The target is Endonuclease YncB, a thermonuclease-family protein from Weeksellaceae, and the sequence used may be one domain of it: MIKFYSLLLILLSSFCFSQYKVTRVIDGDTIEVLNNKKEKIRIRLAEIDCPEKGQNFSAKATKFTNDAVWNKTVEIEITSVDRYGRSIGKVYYNNKYLSAELVKKGLAIVYRKYSKDMKLIDLENKAKLKKIGIWSDPNFVIPEQFRKLKKKN

The binder is a 69-residue minibinder, and its starting sequence is: DILERIIIAMARRFERMAQRLQQRQQQRRQRNDDNDDDDDDQEDIYRFEFKLKKLRQKLMELILKYLQQ

The two are predicted to dock like this:
Amino acid sequence: MIKFYSLLLILLSSFCFSQYKVTRVIDGDTIEVLNNKKEKIRIRLAEIDCPEKGQNFSAKATKFTNDAVWNKTVEIEITSVDRYGRSIGKVYYNNKYLSAELVKKGLAIVYRKYSKDMKLIDLENKAKLKKIGIWSDPNFVIPEQFRKLKKKN
Amino acid sequence: DILERIIIAMARRFERMAQRLQQRQQQRRQRNDDNDDDDDDQEDIYRFEFKLKKLRQKLMELILKYLQQ
Repeated sequence: MIKFYSLLLILLSSFCFSQYKVTRVIDGDTIEVLNNKKEKIRIRLAEIDCPEKGQNFSAKATKFTNDAVWNKTVEIEITSVDRYGRSIGKVYYNNKYLSAELVKKGLAIVYRKYSKDMKLIDLENKAKLKKIGIWSDPNFVIPEQFRKLKKKN
Repeated sequence: DILERIIIAMARRFERMAQRLQQRQQQRRQRNDDNDDDDDDQEDIYRFEFKLKKLRQKLMELILKYLQQ
């Protein structure tokens, strides 16, 4: 017997994965993809912030993302569009969540303003305890603060 | 109706997978203070969540086709 109300609840919650070809990795948390219409779209990785250009580990985060997804077809769930019109999405490759893999390797921090995922926070805390990547640098400044310091000159 | 039978089978699979995810999350919380620092446990949860979302998406596509017949 089908639980008909359970099926209706499934239909009421909306999310959609689409397949995209990754044509370029801009940096650790930003990729360029082709959609079904062959249009180029920039995807900002959801829930995380990678080191800014000029910060320690920025190149390593970019290399990790490049090795993971460059020239591959990935599954992306677009979660929002920022105020500049850029798509923000959860990117999956080989059944792995790219944002989580970056956090696990100490190559991104969890953006707590937009993420309440305790699994992601737990991965970040484990990386901190093991002093992995970013967490091996006692002078590391979070990327948001680094951007503010650059604006001050 | 063959399409209806496929939908029922997939809905049952979805329910079983959702129950397994809930059980894994409860077990993870109970074990959090031992020596369970294995990154594979966290990776398995995200992999399981992704597969569950994919199954839900396929189920929704089939239901929409059924309603259009």

Every structure and every binding outcome here is computed by a model, not measured in a laboratory.

The working design, meaning the best so far, is at first the starting binder. What happens when its helix 2 takes Q42->Y + Y46->E, one substitution adding an aromatic ring and the other replacing one with a negative charge?

Result: The pair scores far below the working design, which stays unchanged. In the working design, binder Q42 lies against target L123. Binder Y46 does more: it packs against target Y97, A100 and K119, and hydrogen-bonds to D117 and to the backbone of L120. With both changes the model finds no placement it trusts, so no new contacts can be read. Glutamate has no ring to fill the space Y46 occupies, which may be part of the reason, but the two effects are not separated.

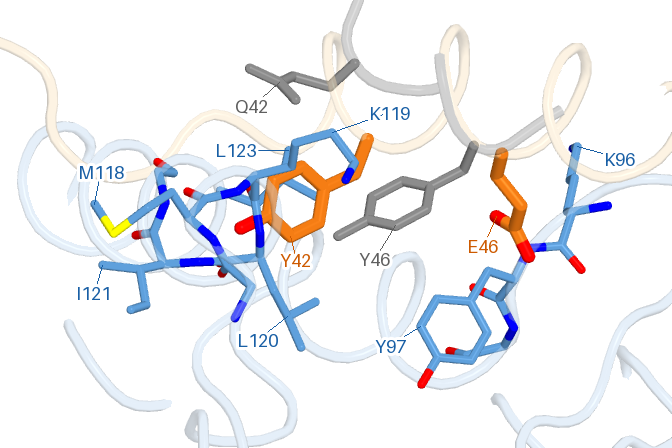
Binder substitutions Y46->E and Q42->Y, old side chains gray and new ones orange, laid onto the earlier design's pose near target residues Y97, D117, K119 and L123 in blue. Dashes in these pictures mark polar contacts in a single prediction; some don't hold up in repeat predictions, and the text doesn't count them.

How does the working design respond to D39->W + Q57->M, both in helix 2?

Result: Computed binding goes down sharply, and neither substitution is kept. Binder D39 rests on target K104. Binder Q57 packs against target C16 and F17 and hydrogen-bonds to the backbone of F17. Methionine is nonpolar and cannot replace that side-chain hydrogen bond, a plausible contributor. The variant's own pose is too uncertain to show what W39 does.

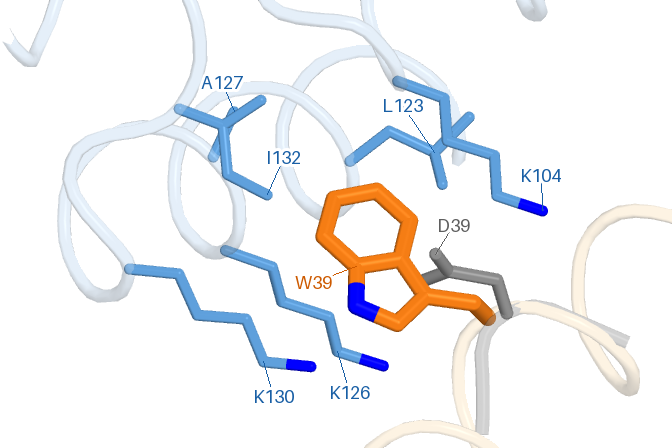
Binder substitution D39->W near target residues K104, L123, K126 and K130.

What if two nonpolar residues are exchanged for other nonpolar ones, F14->I in helix 1 + I63->L near the end of helix 2?

Result: This design is predicted to be neutral, and the working design stays as it was. Binder F14 packs on target I10, while I14 holds no lasting contact. Binder I63 packs on target L11, while L63 only grazes L7. Both positions seem to contribute little here, perhaps because the chemistry stays greasy throughout.

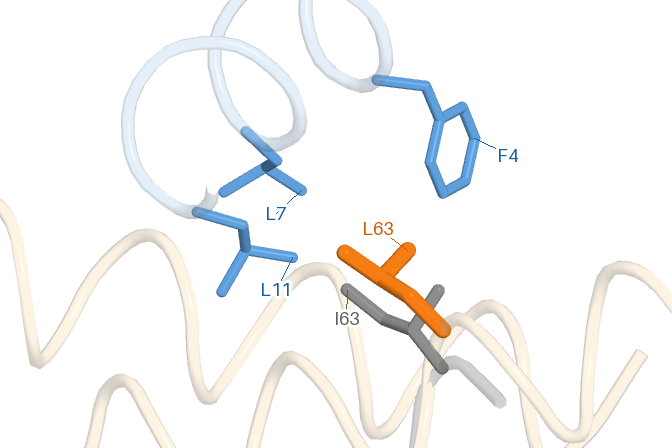
Binder substitution I63->L near target residues F4, L7 and L11.

Does an aromatic side chain suit position 57? The next design combines Q57->Y with R12->I in helix 1.

Result: The calculation strongly disfavors it, and the working design is retained. Binder R12 has no steady target contact to lose, so the contacts do not explain any effect from that end. Q57 does have something to lose: its packing on target C16 and F17 and its hydrogen bond to the backbone of F17. The larger tyrosine may not fit in its place, though the model gives no dependable pose to confirm this.

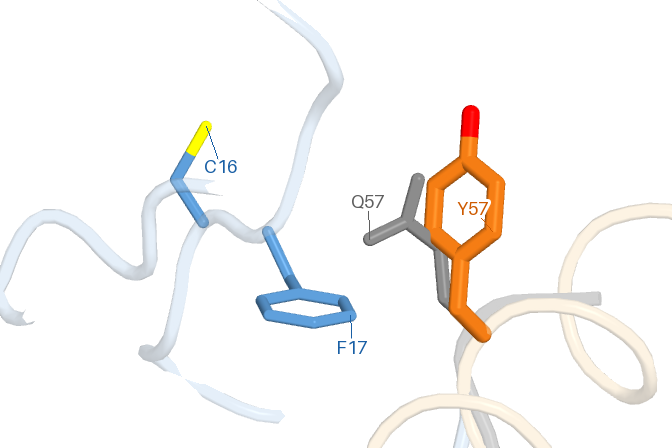
Binder substitution Q57->Y near target residues C16 and F17.

What follows from four substitutions along helix 2: E43->D + Y46->R + R47->Y + F50->L?

Result: The combination is predicted to be strongly deleterious and is not carried forward. In the working design, E43 forms salt bridges with target K96 and K104, Y46 makes the contacts described earlier, R47 packs on target N95, and F50 packs on target F17, E75, Y92 and N95. The new versions of these contacts cannot be read with confidence. Two aromatic rings leave well-packed positions, a likely cost, but no single substitution can be blamed.

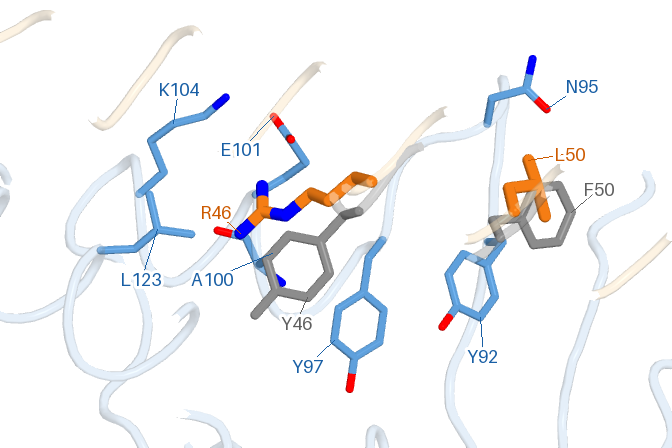
Binder substitutions Y46->R and F50->L, laid onto the earlier design's pose near target residues Y92, N95, Y97 and A100.

Can helix 2 accept K51->V + R56->Q, which removes two positive charges?

Result: Computed binding falls far below that of the working design, which remains in place. Binder K51 makes only marginal contact with target N95. R56 is busier, packing on target I10 and F15 and hydrogen-bonding to S13 and to the backbone of I10. Glutamine is shorter than arginine and may not cover the same ground, but the prediction offers no firm pose to check.

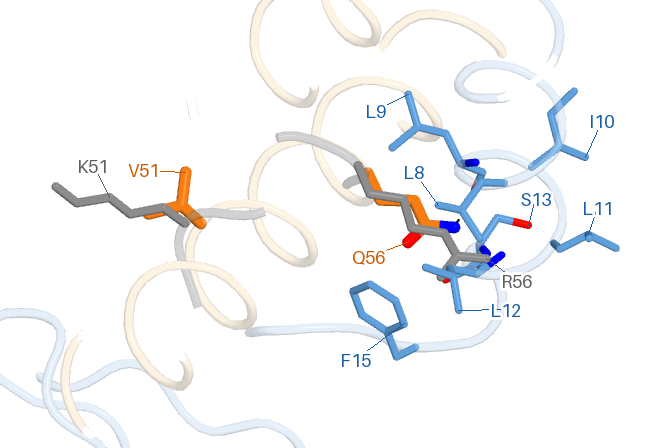
Binder substitutions R56->Q and K51->V near target residues I10, L11, S13 and F15.

What does the model make of F14->L in helix 1 + E49->R, Q57->R and I63->V in helix 2?

Result: The design scores far below the working design and is set aside. Binder E49 forms a salt bridge with target K119, and arginine there would put two positive charges near each other, which plausibly hurts. Q57, F14 and I63 also change, and without a reliable pose their shares cannot be told apart.

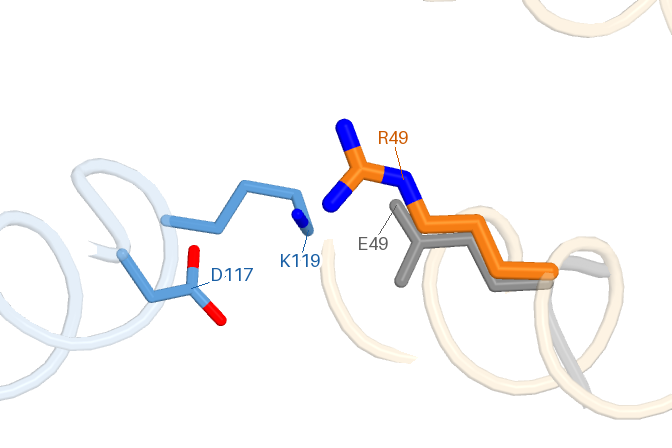
Binder substitution E49->R, laid onto the earlier design's pose near target residues D117 and K119.

Is the charge on E43 needed? This design makes E43->Q + K51->L in helix 2.

Result: The model predicts a large loss, and the working design stands. Glutamine is similar in size to glutamate but uncharged, so it cannot form the salt bridges E43 makes with target K96 and K104. That is a reasonable explanation, although K51 changes too and the pose is unresolved.

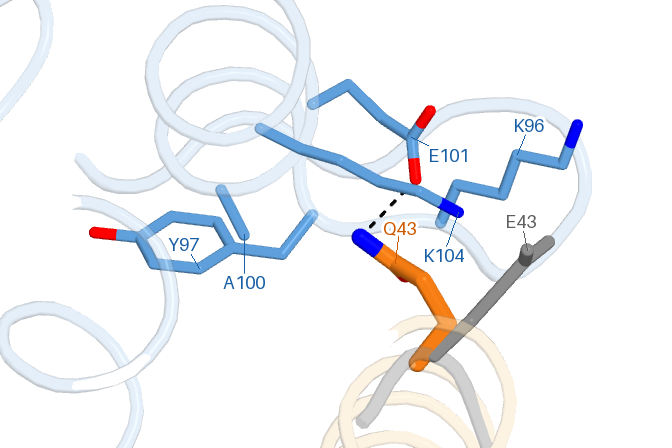
Binder substitution E43->Q near target residues K96, A100, E101 and K104.

What if the charge at 43 is kept on a shorter side chain, with E43->D + E49->Q in helix 2?

Result: This pair is also predicted to diminish binding greatly, so nothing is carried forward. Q49 lacks the charge needed for the salt bridge between E49 and target K119. D43 is still negative but shorter, and may reach target K96 and K104 less well. Which matters more is unknown, since the model is unsure how the variant sits.

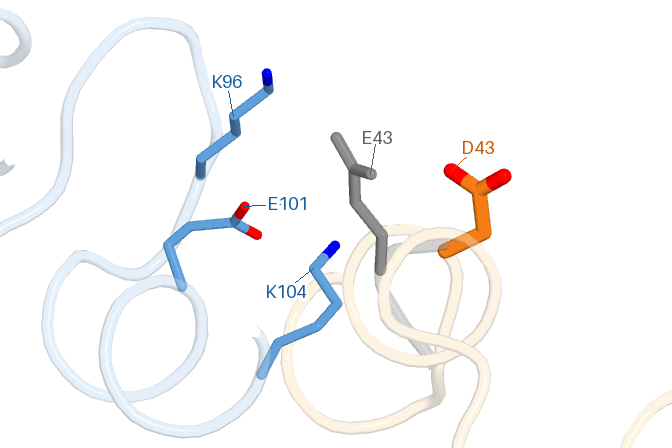
Binder substitution E43->D, laid onto the earlier design's pose near target residues K96, E101 and K104.

What happens if the same stretch of helix 2 becomes less polar, with Q42->A + E43->L?

Result: The design scores above the working design and replaces it. A42 still packs on target L123. L43 gives up the salt bridges with target K96 and K104 but packs on A100, E101 and K104. It also ends the like-charge proximity of E43 to target E101, which may help. Binder R47 loses its packing on target N95, evidently a tolerable price in the model.

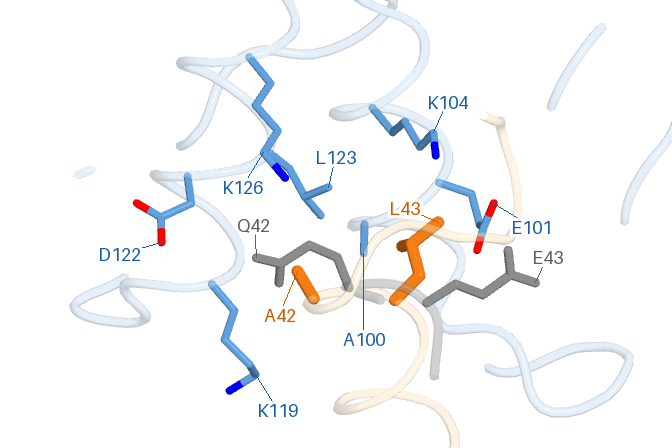
Binder substitutions E43->L and Q42->A near target residues A100, E101, K104 and L123.

Next come two tyrosines, R28->Y in helix 1 + L52->Y in helix 2. How does the new working design respond?

Result: Computed binding goes up by a large margin, and both substitutions are carried forward. R28 has no steady target contact in this working design, whereas Y28 packs on target K119 and hydrogen-bonds to D122. Tyrosine can do both because it pairs a ring with a polar group. Y52 touches nothing on the target steadily, so its role is unclear. Near the binder's end, L64, Y66 and L67 gain packing on target L8, F4 and Y5.

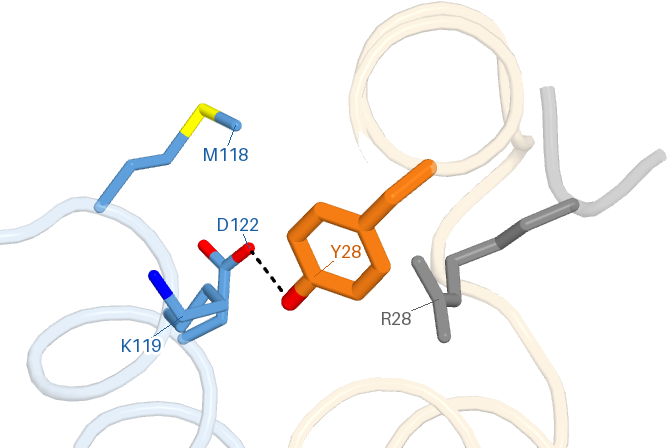
Binder substitution R28->Y, with the old binder laid onto the new pose, near target residues M118, K119 and D122.

How does the working design fare with D33->K in the loop + D39->V, R47->T and M60->Q in helix 2?

Result: The set is predicted to be beneficial and becomes the working design. V39 trades a salt bridge with target K130 for packing on K104, L123 and K126. T47 hydrogen-bonds to the backbone of target N95, and Q60 to the backbone of I10 and S13, where M60 had packed on L11 and L12. K33 contacts target K126 through its own backbone, not its side chain. The whole pose shifts, so the gain cannot be assigned to one substitution; added hydrogen bonds are one likely source.

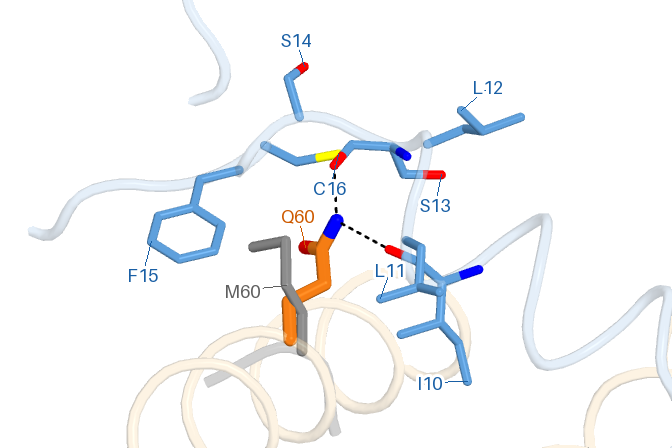
Binder substitution M60->Q near target residues I10, L11, S13 and F15.

Are other nonpolar side chains as good at I45->L + F50->M in helix 2?

Result: The design scores below the working design and is not kept. L45 still packs on target K119. M50 keeps target F17, Y92 and N95 but loses E75, and it has no aromatic ring, which may weaken the packing. Contacts from E15, K51 and Q57 also disappear.

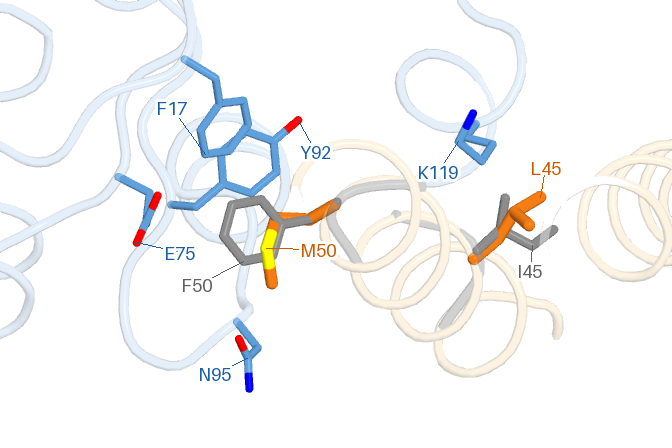
Binder substitutions F50->M and I45->L near target residues F17, E75, Y92 and K119.

What is the effect of R12->I in helix 1 + K33->D in the loop + L43->D and E61->Y in helix 2?

Result: It is heavily disfavored by the calculation, leaving the working design in place. L43 packs on target A100, E101, K104 and L123, and a charged, shorter aspartate is poorly suited to replace that, a probable factor. E61 packs on target F15, while R12 scarcely meets M1. With no trustworthy pose, the other shares stay unknown.

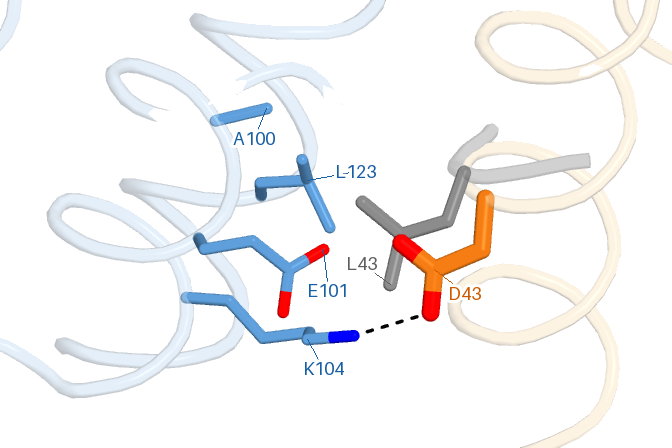
Binder substitution L43->D near target residues A100, E101, K104 and L123.

What do Q19->N in helix 1 + K33->I in the loop + D38->K and Q60->I in helix 2 do together?

Result: The combination is predicted to be about neutral, and the working design is unchanged. K38 gains a salt bridge with target D122, and I60 packs on target L11. Against that, Q60's hydrogen bonds to the backbone of target I10 and S13 are lost, as are helix 1 contacts from A11, F14 and E15. Gains and losses may roughly cancel. N19, like Q19, has no steady contact.

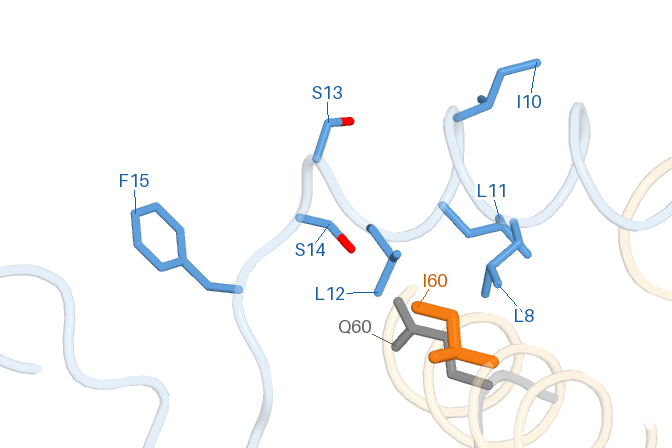
Binder substitution Q60->I near target residues I10, L11, S13 and F15.

How does the model judge Y28->K in helix 1 + Q57->I in helix 2?

Result: Computed binding drops far below the working design, which is kept. K28 loses both the packing on target K119 and the hydrogen bond to D122. I57 still packs on target F15, C16 and F17 but cannot make Q57's hydrogen bonds to the backbone of C16 and F17. Either loss could matter, and the pose shifts as well.

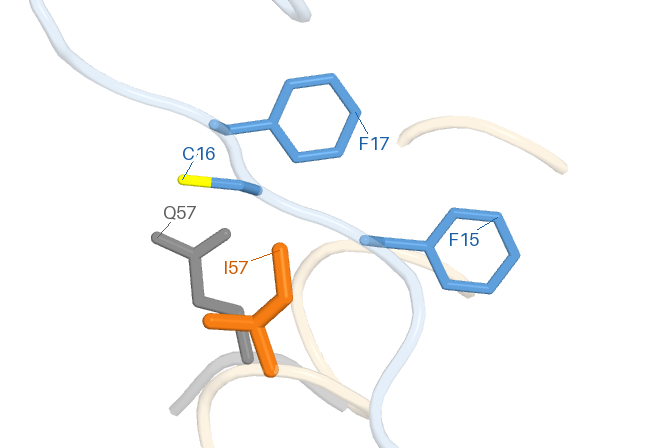
Binder substitution Q57->I near target residues F15, C16 and F17.

The overall best is the design that introduced K33, V39, T47 and Q60 on top of A42, L43, Y28 and Y52. It is predicted to bind far better than the starting binder, and its sequence is: DILERIIIAMARRFERMAQRLQQRQQQYRQRNKDNDDDVDDALDIYTFEFKYKKLRQKLQELILKYLQQ

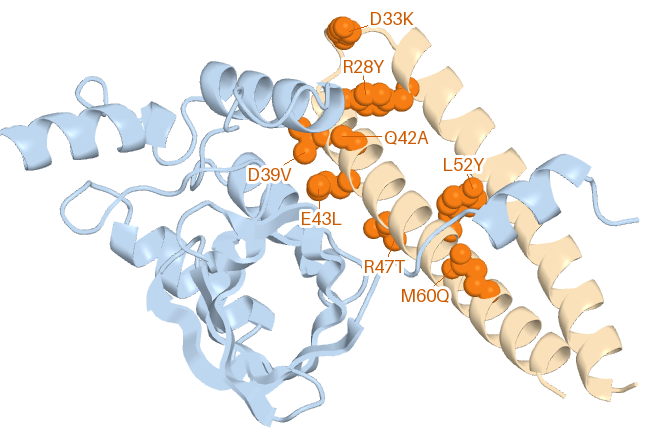
The whole final complex, with the target pale blue, the binder pale orange, and the side chains that differ from the start shown as orange spheres.

What does this target want from a binder? The predictions favor a helix 2 that carries most of the interface. Near target A100, K104 and L123, they favor compact nonpolar side chains: L43, V39 and A42. Aspartate at 43 fares badly in every combination tried. Near target K119 and D122, tyrosine at 28 and 46 supplies both a ring and hydrogen bonding, and designs that replace either with a charged residue do poorly. F50 suits the patch around target F17 and Y92; leucine and methionine appear only in losing combinations.

Around target I10 to F17, polar side chains that reach the backbone look valuable. Q57 is the clearest case: methionine, tyrosine, arginine and isoleucine all accompany large losses, though always beside other substitutions. R56 probably belongs here too, while Q60 is less certain, since isoleucine there is part of a neutral result. Keeping a negative charge at 49, facing target K119, also looks prudent. Positions 14 and 63 appear more forgiving, but only in one combination. Avoid, above all, trading away side chains that both pack and hydrogen-bond.